# Reviewing minibinder swaps against an Aeromonas integrase domain

The target is the integrase arm-type DNA-binding domain-containing protein from Aeromonas.

Target sequence: MAKDLLSDSKIKAAKPKEKDYTLSDGEGLQLRVSVQGSKLWVFKYYRPADKTRTNMSFGSYPEVPLAKARELRQGARSLLAQGIDPKAHRDEQAQAAADQQAANSATFVVVN

Starting binder: SAARRIADLAVEAMRRSGDPARVRGRFQDEIIRLGRLGLVDALAAYDLLLEDEDREEREREERERRAA

Modelled complex:
Amino acid sequence: MAKDLLSDSKIKAAKPKEKDYTLSDGEGLQLRVSVQGSKLWVFKYYRPADKTRTNMSFGSYPEVPLAKARELRQGARSLLAQGIDPKAHRDEQAQAAADQQAANSATFVVVN
Amino acid sequence: SAARRIADLAVEAMRRSGDPARVRGRFQDEIIRLGRLGLVDALAAYDLLLEDEDREEREREERERRAA
Repeated sequence: MAKDLLSDSKIKAAKPKEKDYTLSDGEGLQLRVSVQGSKLWVFKYYRPADKTRTNMSFGSYPEVPLAKARELRQGARSLLAQGIDPKAHRDEQAQAAADQQAANSATFVVVN
Repeated sequence: SAARRIADLAVEAMRRSGDPARVRGRFQDEIIRLGRLGLVDALAAYDLLLEDEDREEREREERERRAA
């Protein structure tokens, strides 16, 4: 079970090609290099509910450095071990944060 | 949502193109750029494009299996 296959030097050396391509770090984590040279972290997995293949993005390199992308992979794999879809989990947390922000803004408007 | 609308535009542009992979890459780059500027939820938009790519791949594999 190969993992941690990438290095910062390999990522920095990755150049755009005629088509987008991926570099694997193992255990589902990939770096997608676009034809224009942007680099996106992608985590490939199977949904727990129906075993369909899917992906989730972890953000762009270098805004999300390699060490952080690996932490995100570990967190997503931990959720999968619990039968939890990591993309759905992230979406639920983002919705909860947006709801709290809206509630806070409504309170601020009323108080002012 | 802006993420859904941008993803839908990307899928439509890919359908009209003779080189859909190149169009997808261009939209992925644009989504990243807009996300860096705070104008779109880039994670949501990119997730939708990745789901479309995965769906197309599964459908292509199924067609090839049936033709064999």

All structures and outcomes here are unverified model predictions, not measurements.

## Y46F/D47N

Y46F/D47N is predicted to weaken binding sharply. In the starting baseline, Y46 on binder helix 3 rests against target L40 and S57, while binder D47 hydrogen-bonds to S57 and forms a salt bridge with target R90. The mutant gives up a hydroxyl and a charge and cannot be placed reliably, so neither swap can be singled out.

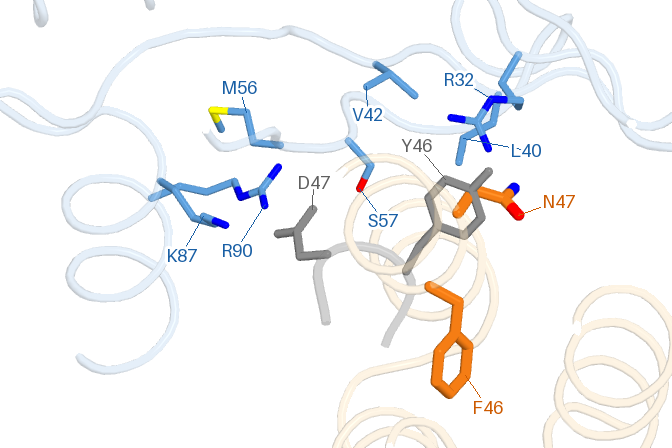
Y46F/D47N overlaid on the earlier pose, with old side chains gray, new ones orange and target residues, including L40, S57 and R90, blue. Here and below, any dashes link polar atoms that lie close in one sampled model; only those that persist from model to model count as bonds in the text.

## D29E/E57A

With D29E/E57A, predicted binding is essentially unchanged. On binder helix 2, the longer E29 still touches target Q36 but loses the aspartate's hydrogen bonds to target S34 and S38. On helix 3, alanine removes a faint contact with target R53. These contacts appear dispensable, and the baseline stays.

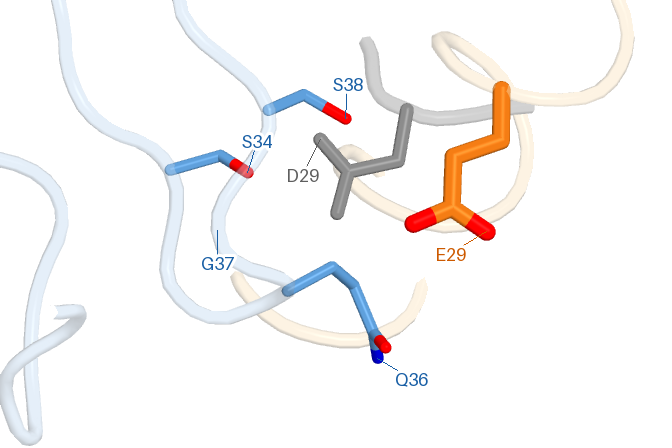
D29E beside target S34, Q36 and S38.

## D29F/L50R

The D29F/L50R mutant is computed to be strongly unfavorable, and its position on the target becomes uncertain. Phenylalanine cannot make D29's hydrogen bonds. Arginine puts a charge where L50, on binder helix 3, lay against target V42 and N55. Either could disrupt the fit.

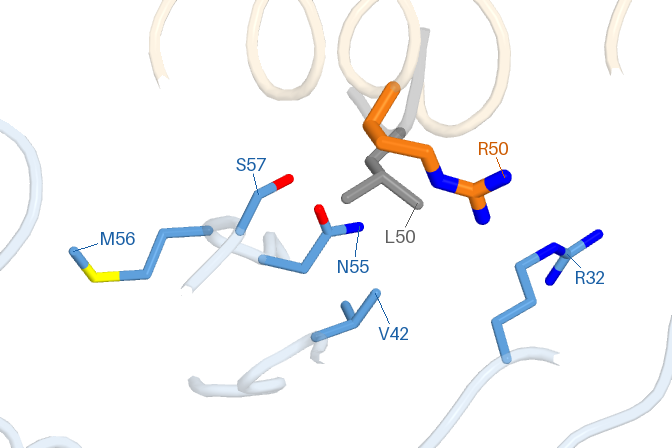
L50R with target R32, V42 and N55.

## L50S/E53V

Predicted binding is greatly reduced by L50S/E53V, and no dependable pose emerges. Serine is too small and polar to replace leucine against target V42, while valine cannot keep binder E53's salt bridge to target R32. Helix 3 plausibly loses both a nonpolar anchor and a charge pair.

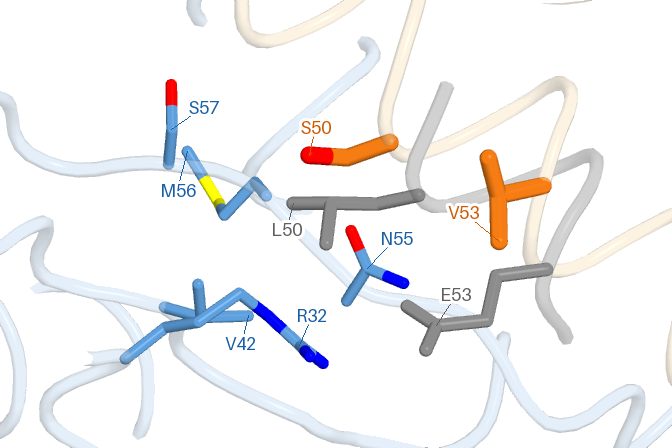
L50S/E53V with target R32, V42 and N55.

## L43V/Y46F

L43V/Y46F is predicted to strengthen binding and becomes the baseline. Binder L43 pressed against target S57, F58 and R90, which the shorter valine only grazes. Binder F46 keeps target L40 and trades S57 for G59. Nearby, binder L50 gains target M56, although binder D47 loses its side-chain hydrogen bond to target S57.

Trimming these side chains may let helix 3 settle better on the target's strands, but the credit is shared. Phenylalanine at 46 is evidently not enough by itself to explain the first mutant's loss.

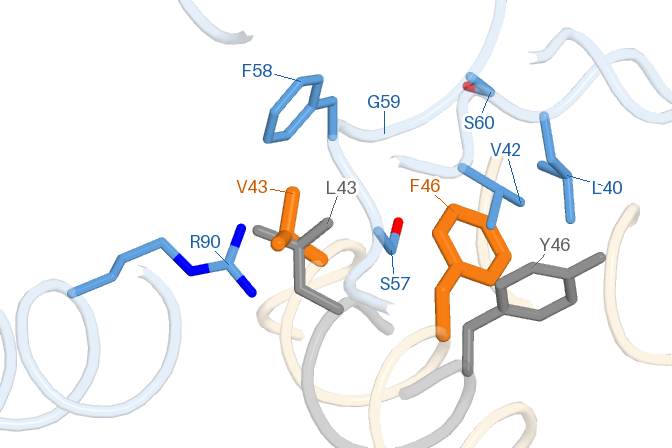
L43V/Y46F with target L40, S57, F58, G59 and R90.

## G25N/L50E

For G25N/L50E, predicted binding is much reduced and the docking is unresolved. Binder L50 now covers target V42, N55, M56 and S57, a partly nonpolar patch where burying glutamate would probably be costly. Asparagine also adds bulk on helix 2, where glycine skimmed target S34 and Q36.

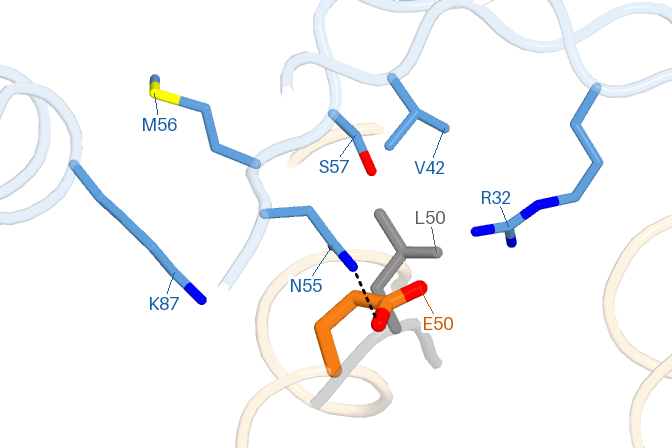
L50E with target V42, N55, M56 and S57.

## R36K/D54F

R36K/D54F is computed to be unfavorable. Lysine on binder helix 2 preserves the salt bridge with target E63. On helix 3, D54 lightly touched target T54 and N55, whereas F54 leans on target R53. Binder L50 loses target M56, although hydrogen bonds to target S57 are gained. The large ring may shift the helix, but the cause is not isolated.

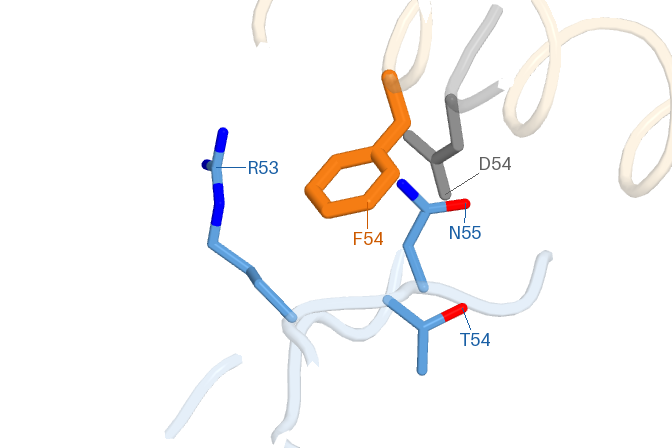
D54F with target R53, T54 and N55.

## R22Q/D54N

R22Q/D54N leaves predicted binding about the same. Q22 on binder helix 2 rests on target V35, which arginine only brushed, and binder N54 hydrogen-bonds to target N55. Position 54 seems to accept a small polar residue without a charge. Neither swap is carried forward.

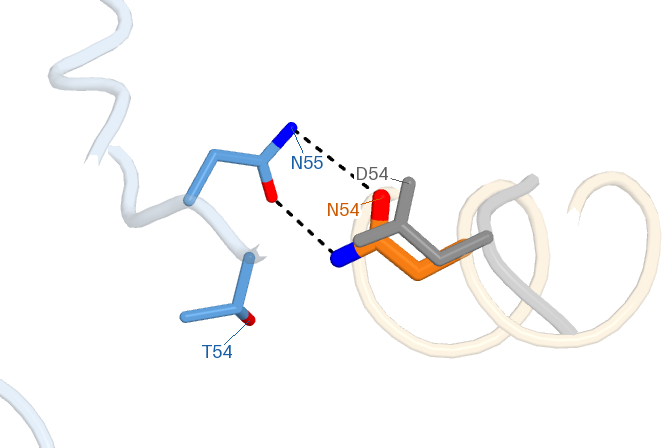
D54N beside target T54 and N55.

## F46L/E53D

Predicted binding is reduced with F46L/E53D. Binder D53 maintains the salt bridge to target R32. Binder L46 keeps target L40 but no longer reaches G59, and binder L50 loses target M56. This suggests that a flat ring spans the site better than leucine, although the shorter acid may also contribute.

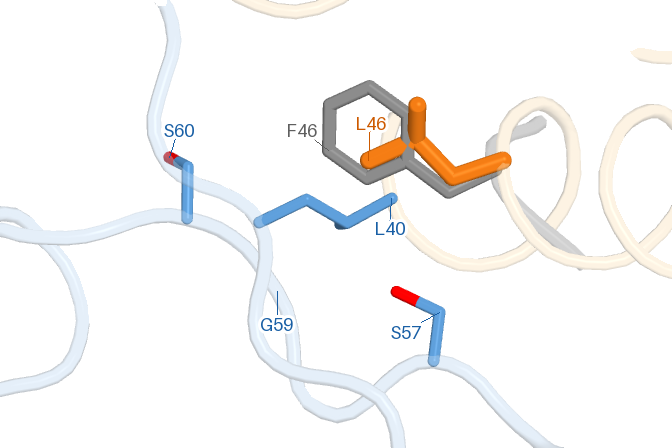
F46L with target L40, S57 and G59.

## A21V/R36W

A21V/R36W is predicted to weaken binding substantially, leaving no trustworthy placement. Tryptophan cannot replace binder R36's charge pairing with target E63. Valine adds a branched side chain, less suited to a helix, where binder A21 just reached target V35. Both are plausible liabilities.

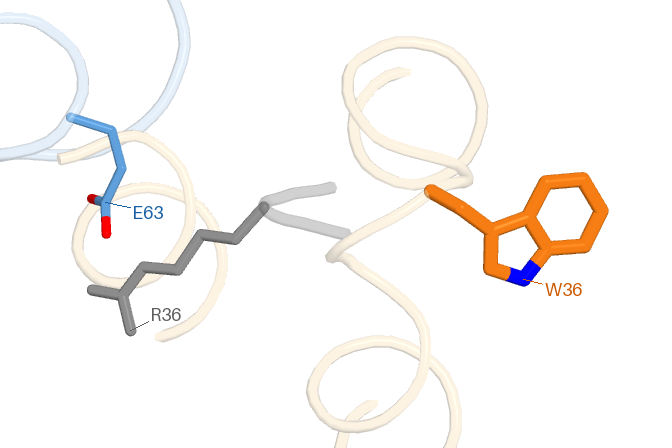
R36W near target E63, overlaid on the earlier pose.

## V43E/F46T

The V43E/F46T pair is computed to be unfavorable. Binder E43 forms a salt bridge with target R90, which valine only grazed. Binder T46 touches target L40 and S57 but loses G59. The added charge pair may not make up for the missing aromatic surface.

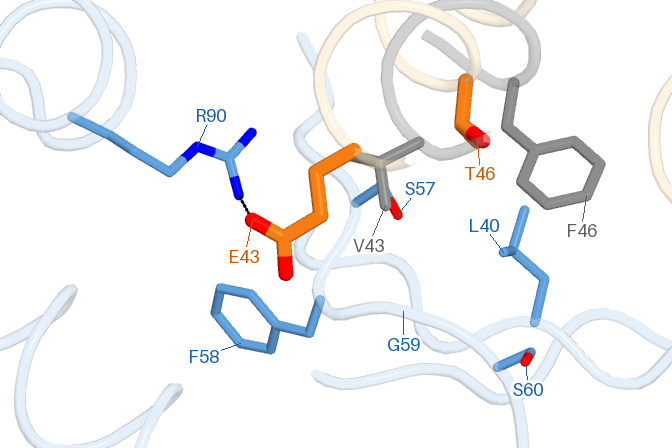
V43E/F46T with target L40, S57, G59 and R90.

## I32S/F46D

With I32S/F46D, predicted binding is reduced and the pose is uncertain. I32 on binder helix 2 lay against target S60, and binder F46 against target L40 and G59. Both become small and polar, probably stripping nonpolar cover from this area while bringing a charge near L40.

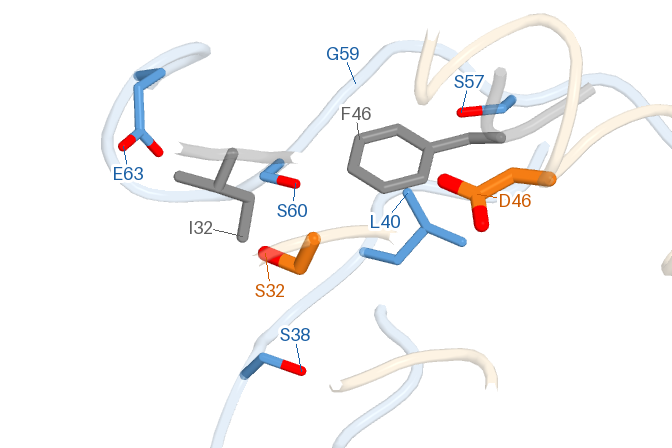
I32S/F46D with target L40, G59 and S60.

## I32A/L50F

I32A/L50F is predicted to weaken binding, with no reliable docking. Alanine shortens the binder's reach toward target S60, and phenylalanine puts a rigid ring where leucine fitted between target V42 and N55 through S57. Both swaps stay nonpolar, so size and shape seem to matter at one or both sites.

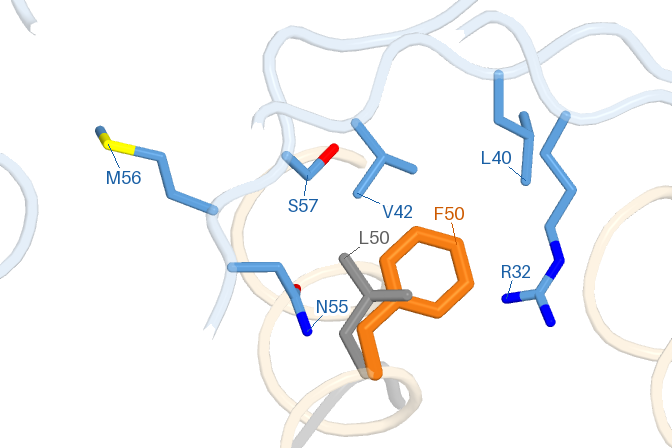
L50F with target V42, N55, M56 and S57.

## Q28R/D29H

Q28R/D29H is computed to be unfavorable. Q28 on binder helix 2 rested on target L40, whereas arginine makes only glancing contacts, including one with the similarly charged target R32. Binder H29 loses the hydrogen bond to target S38 and finds no stable partner. Since glutamate at 29 lost that bond without penalty, the explanation probably also involves position 28 or the change in charge.

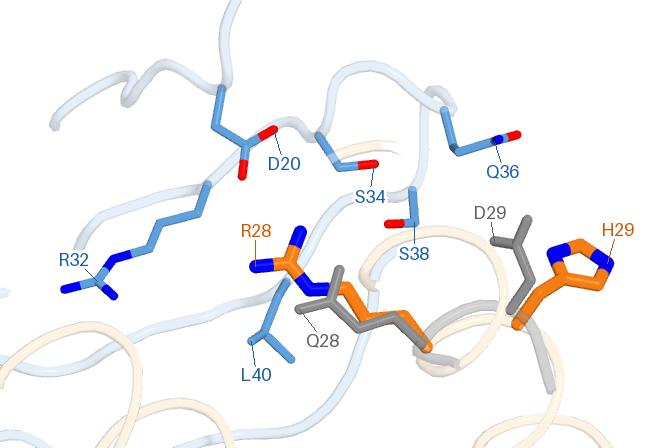
Q28R/D29H with target D20, R32, S38 and L40.

## G25A/D52H

Predicted binding is greatly improved by G25A/D52H, which becomes the baseline. Glycine hardly reached target S34 and Q36, but binder A25 sits against Q36. Binder D29 gains a hydrogen bond to that same residue, and binder V43 closes on target S57.

Alanine may both fill a small gap and stabilize helix 2. Position 52, on binder helix 3, has no lasting target contact before or after. It could still act through the binder's fold or charge, so alanine cannot take sole credit.

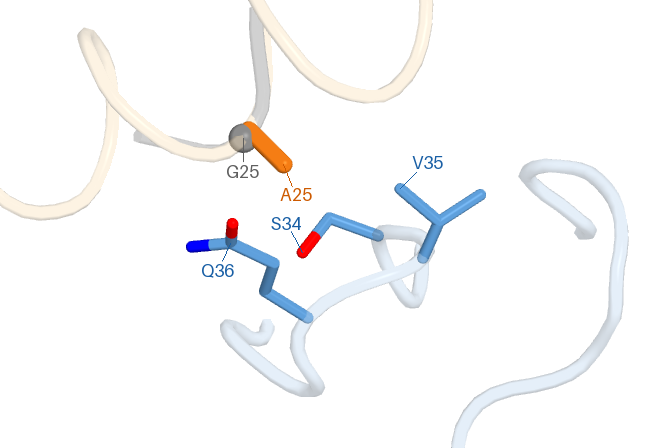
G25A with target S34, V35 and Q36.

## Q28M/D47T

Q28M/D47T is predicted to weaken binding. Binder M28 keeps target L40 and adds S34 and S38. Binder T47 retains the hydrogen bond to the target S57 backbone, but the salt bridge with target R90 becomes a hydrogen bond. Binder V43 loses its close fit to S57. Branched threonine may sit less well in the helix, though the contacts do not clearly explain the result.

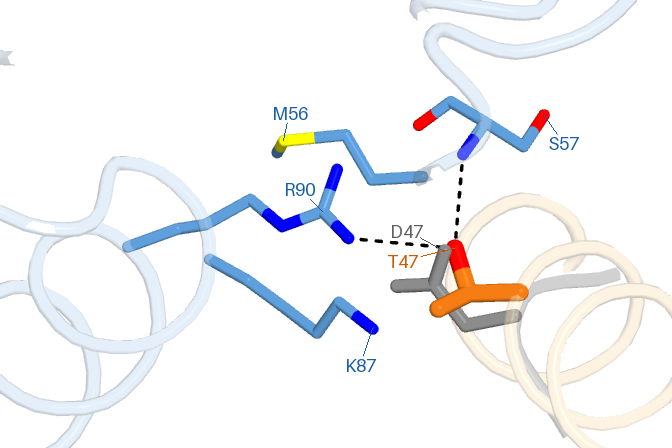
D47T with target M56, S57, K87 and R90.

## I6L/D47N

Predicted binding is effectively unchanged by I6L/D47N, so the baseline stands. Position 6, on binder helix 1, stays clear of the target. Binder N47 keeps the hydrogen bond to the target S57 backbone, while giving up both the salt bridge to target R90 and an unfavorable approach to target D91. Those effects may offset each other. Given the first mutant's large loss, tolerance of asparagine appears to depend on the rest of the binder.

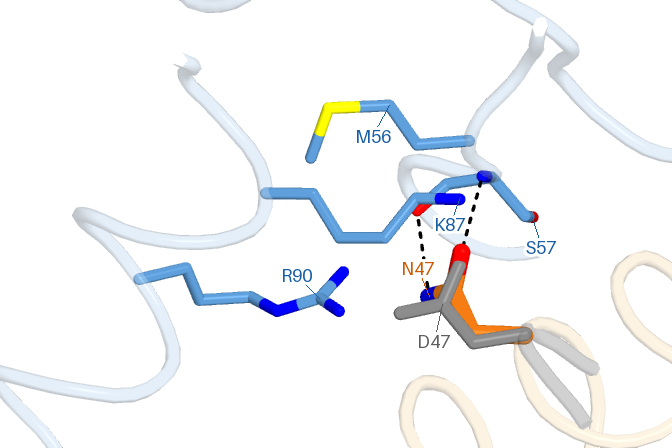
D47N with target S57, K87 and R90.

## A21L/L50I

A21L/L50I is computed to be unfavorable. Binder L21 still only brushes target V35. Binder I50 keeps target N55 and S57 but loses V42 and M56. Isoleucine branches closer to the backbone than leucine and apparently covers less of this patch, which is the likelier, though not isolated, cause.

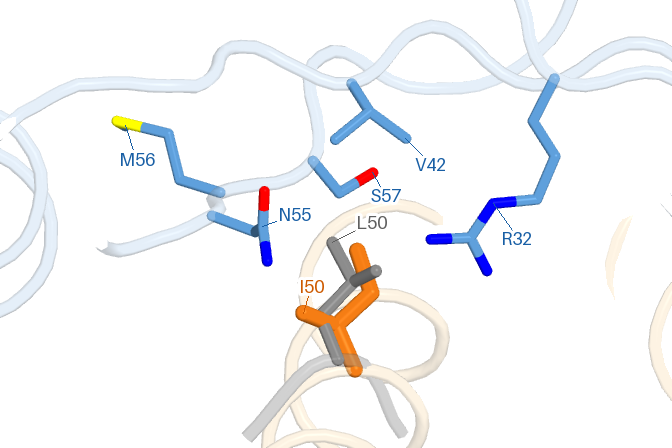
L50I with target V42, N55, M56 and S57.

## E51S/E57V

E51S/E57V makes no appreciable difference to predicted binding and is not kept. On binder helix 3, S51 replaces a salt bridge to target K87 with a hydrogen bond, and V57 loses the salt bridge to target R53. These charge pairs may contribute little because water competes for them.

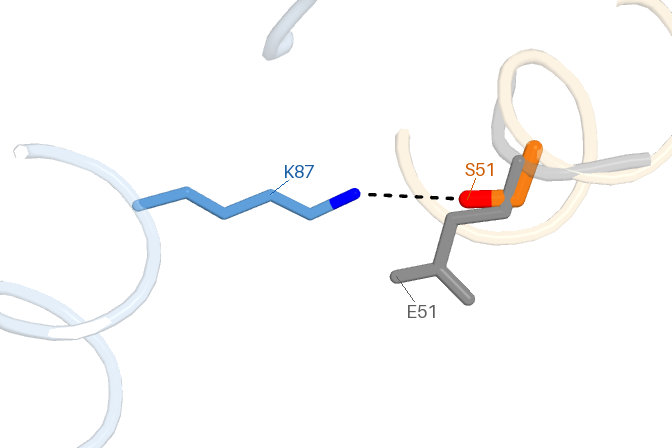
E51S beside target K87.

## The resulting design

The best design is the G25A/D52H mutant, which also carries L43V/Y46F. Its modelled interface is confident, and its predicted binding is greatly improved over the start.

Final binder: SAARRIADLAVEAMRRSGDPARVRARFQDEIIRLGRLGLVDAVAAFDLLLEHEDREEREREERERRAA

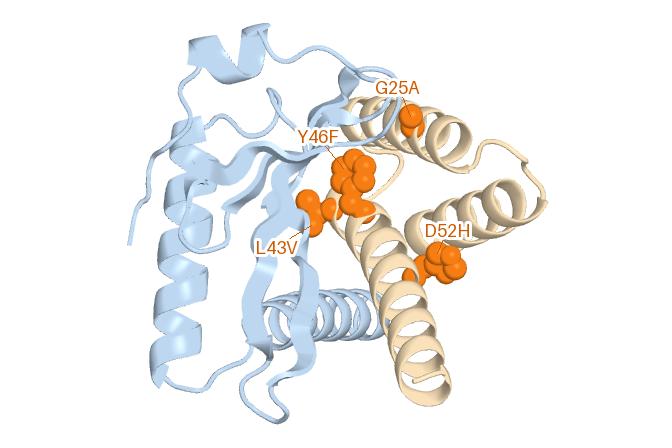
The whole final complex, with the target pale blue, the binder pale orange and side chains that differ from the start as orange spheres.

## What this target wants

The predictions favor a closely fitted, largely nonpolar center on binder helix 3, laid across target L40, V42 and N55 through G59. Every swap was tested in a pair, so individual preferences are inferences.

Binder position 50 is best left as leucine, since every mutant with a charged, smaller, aromatic or differently branched residue there fares worse. Position 46 favors an aromatic ring, ideally phenylalanine paired with valine at 43. Position 47 favors aspartate bonding to the target S57 backbone, with asparagine tolerated in the improved background.

On binder helix 2, the predictions favor alanine at 25 against target Q36, obtained together with H52. They also support keeping A21 small, Q28 against target L40, an acid at 29, I32 against target S60 and R36 paired with target E63.

Toward the end of helix 3, glutamate at binder 53 facing target R32 is worth keeping, and 54 suits a small polar residue. The salt bridges from binder 51 and 57 look optional. The changes to avoid are charge or lost coverage at 46 and 50, a smaller residue at 32, and bulky aromatics in place of the polar residues at 29, 36 and 54.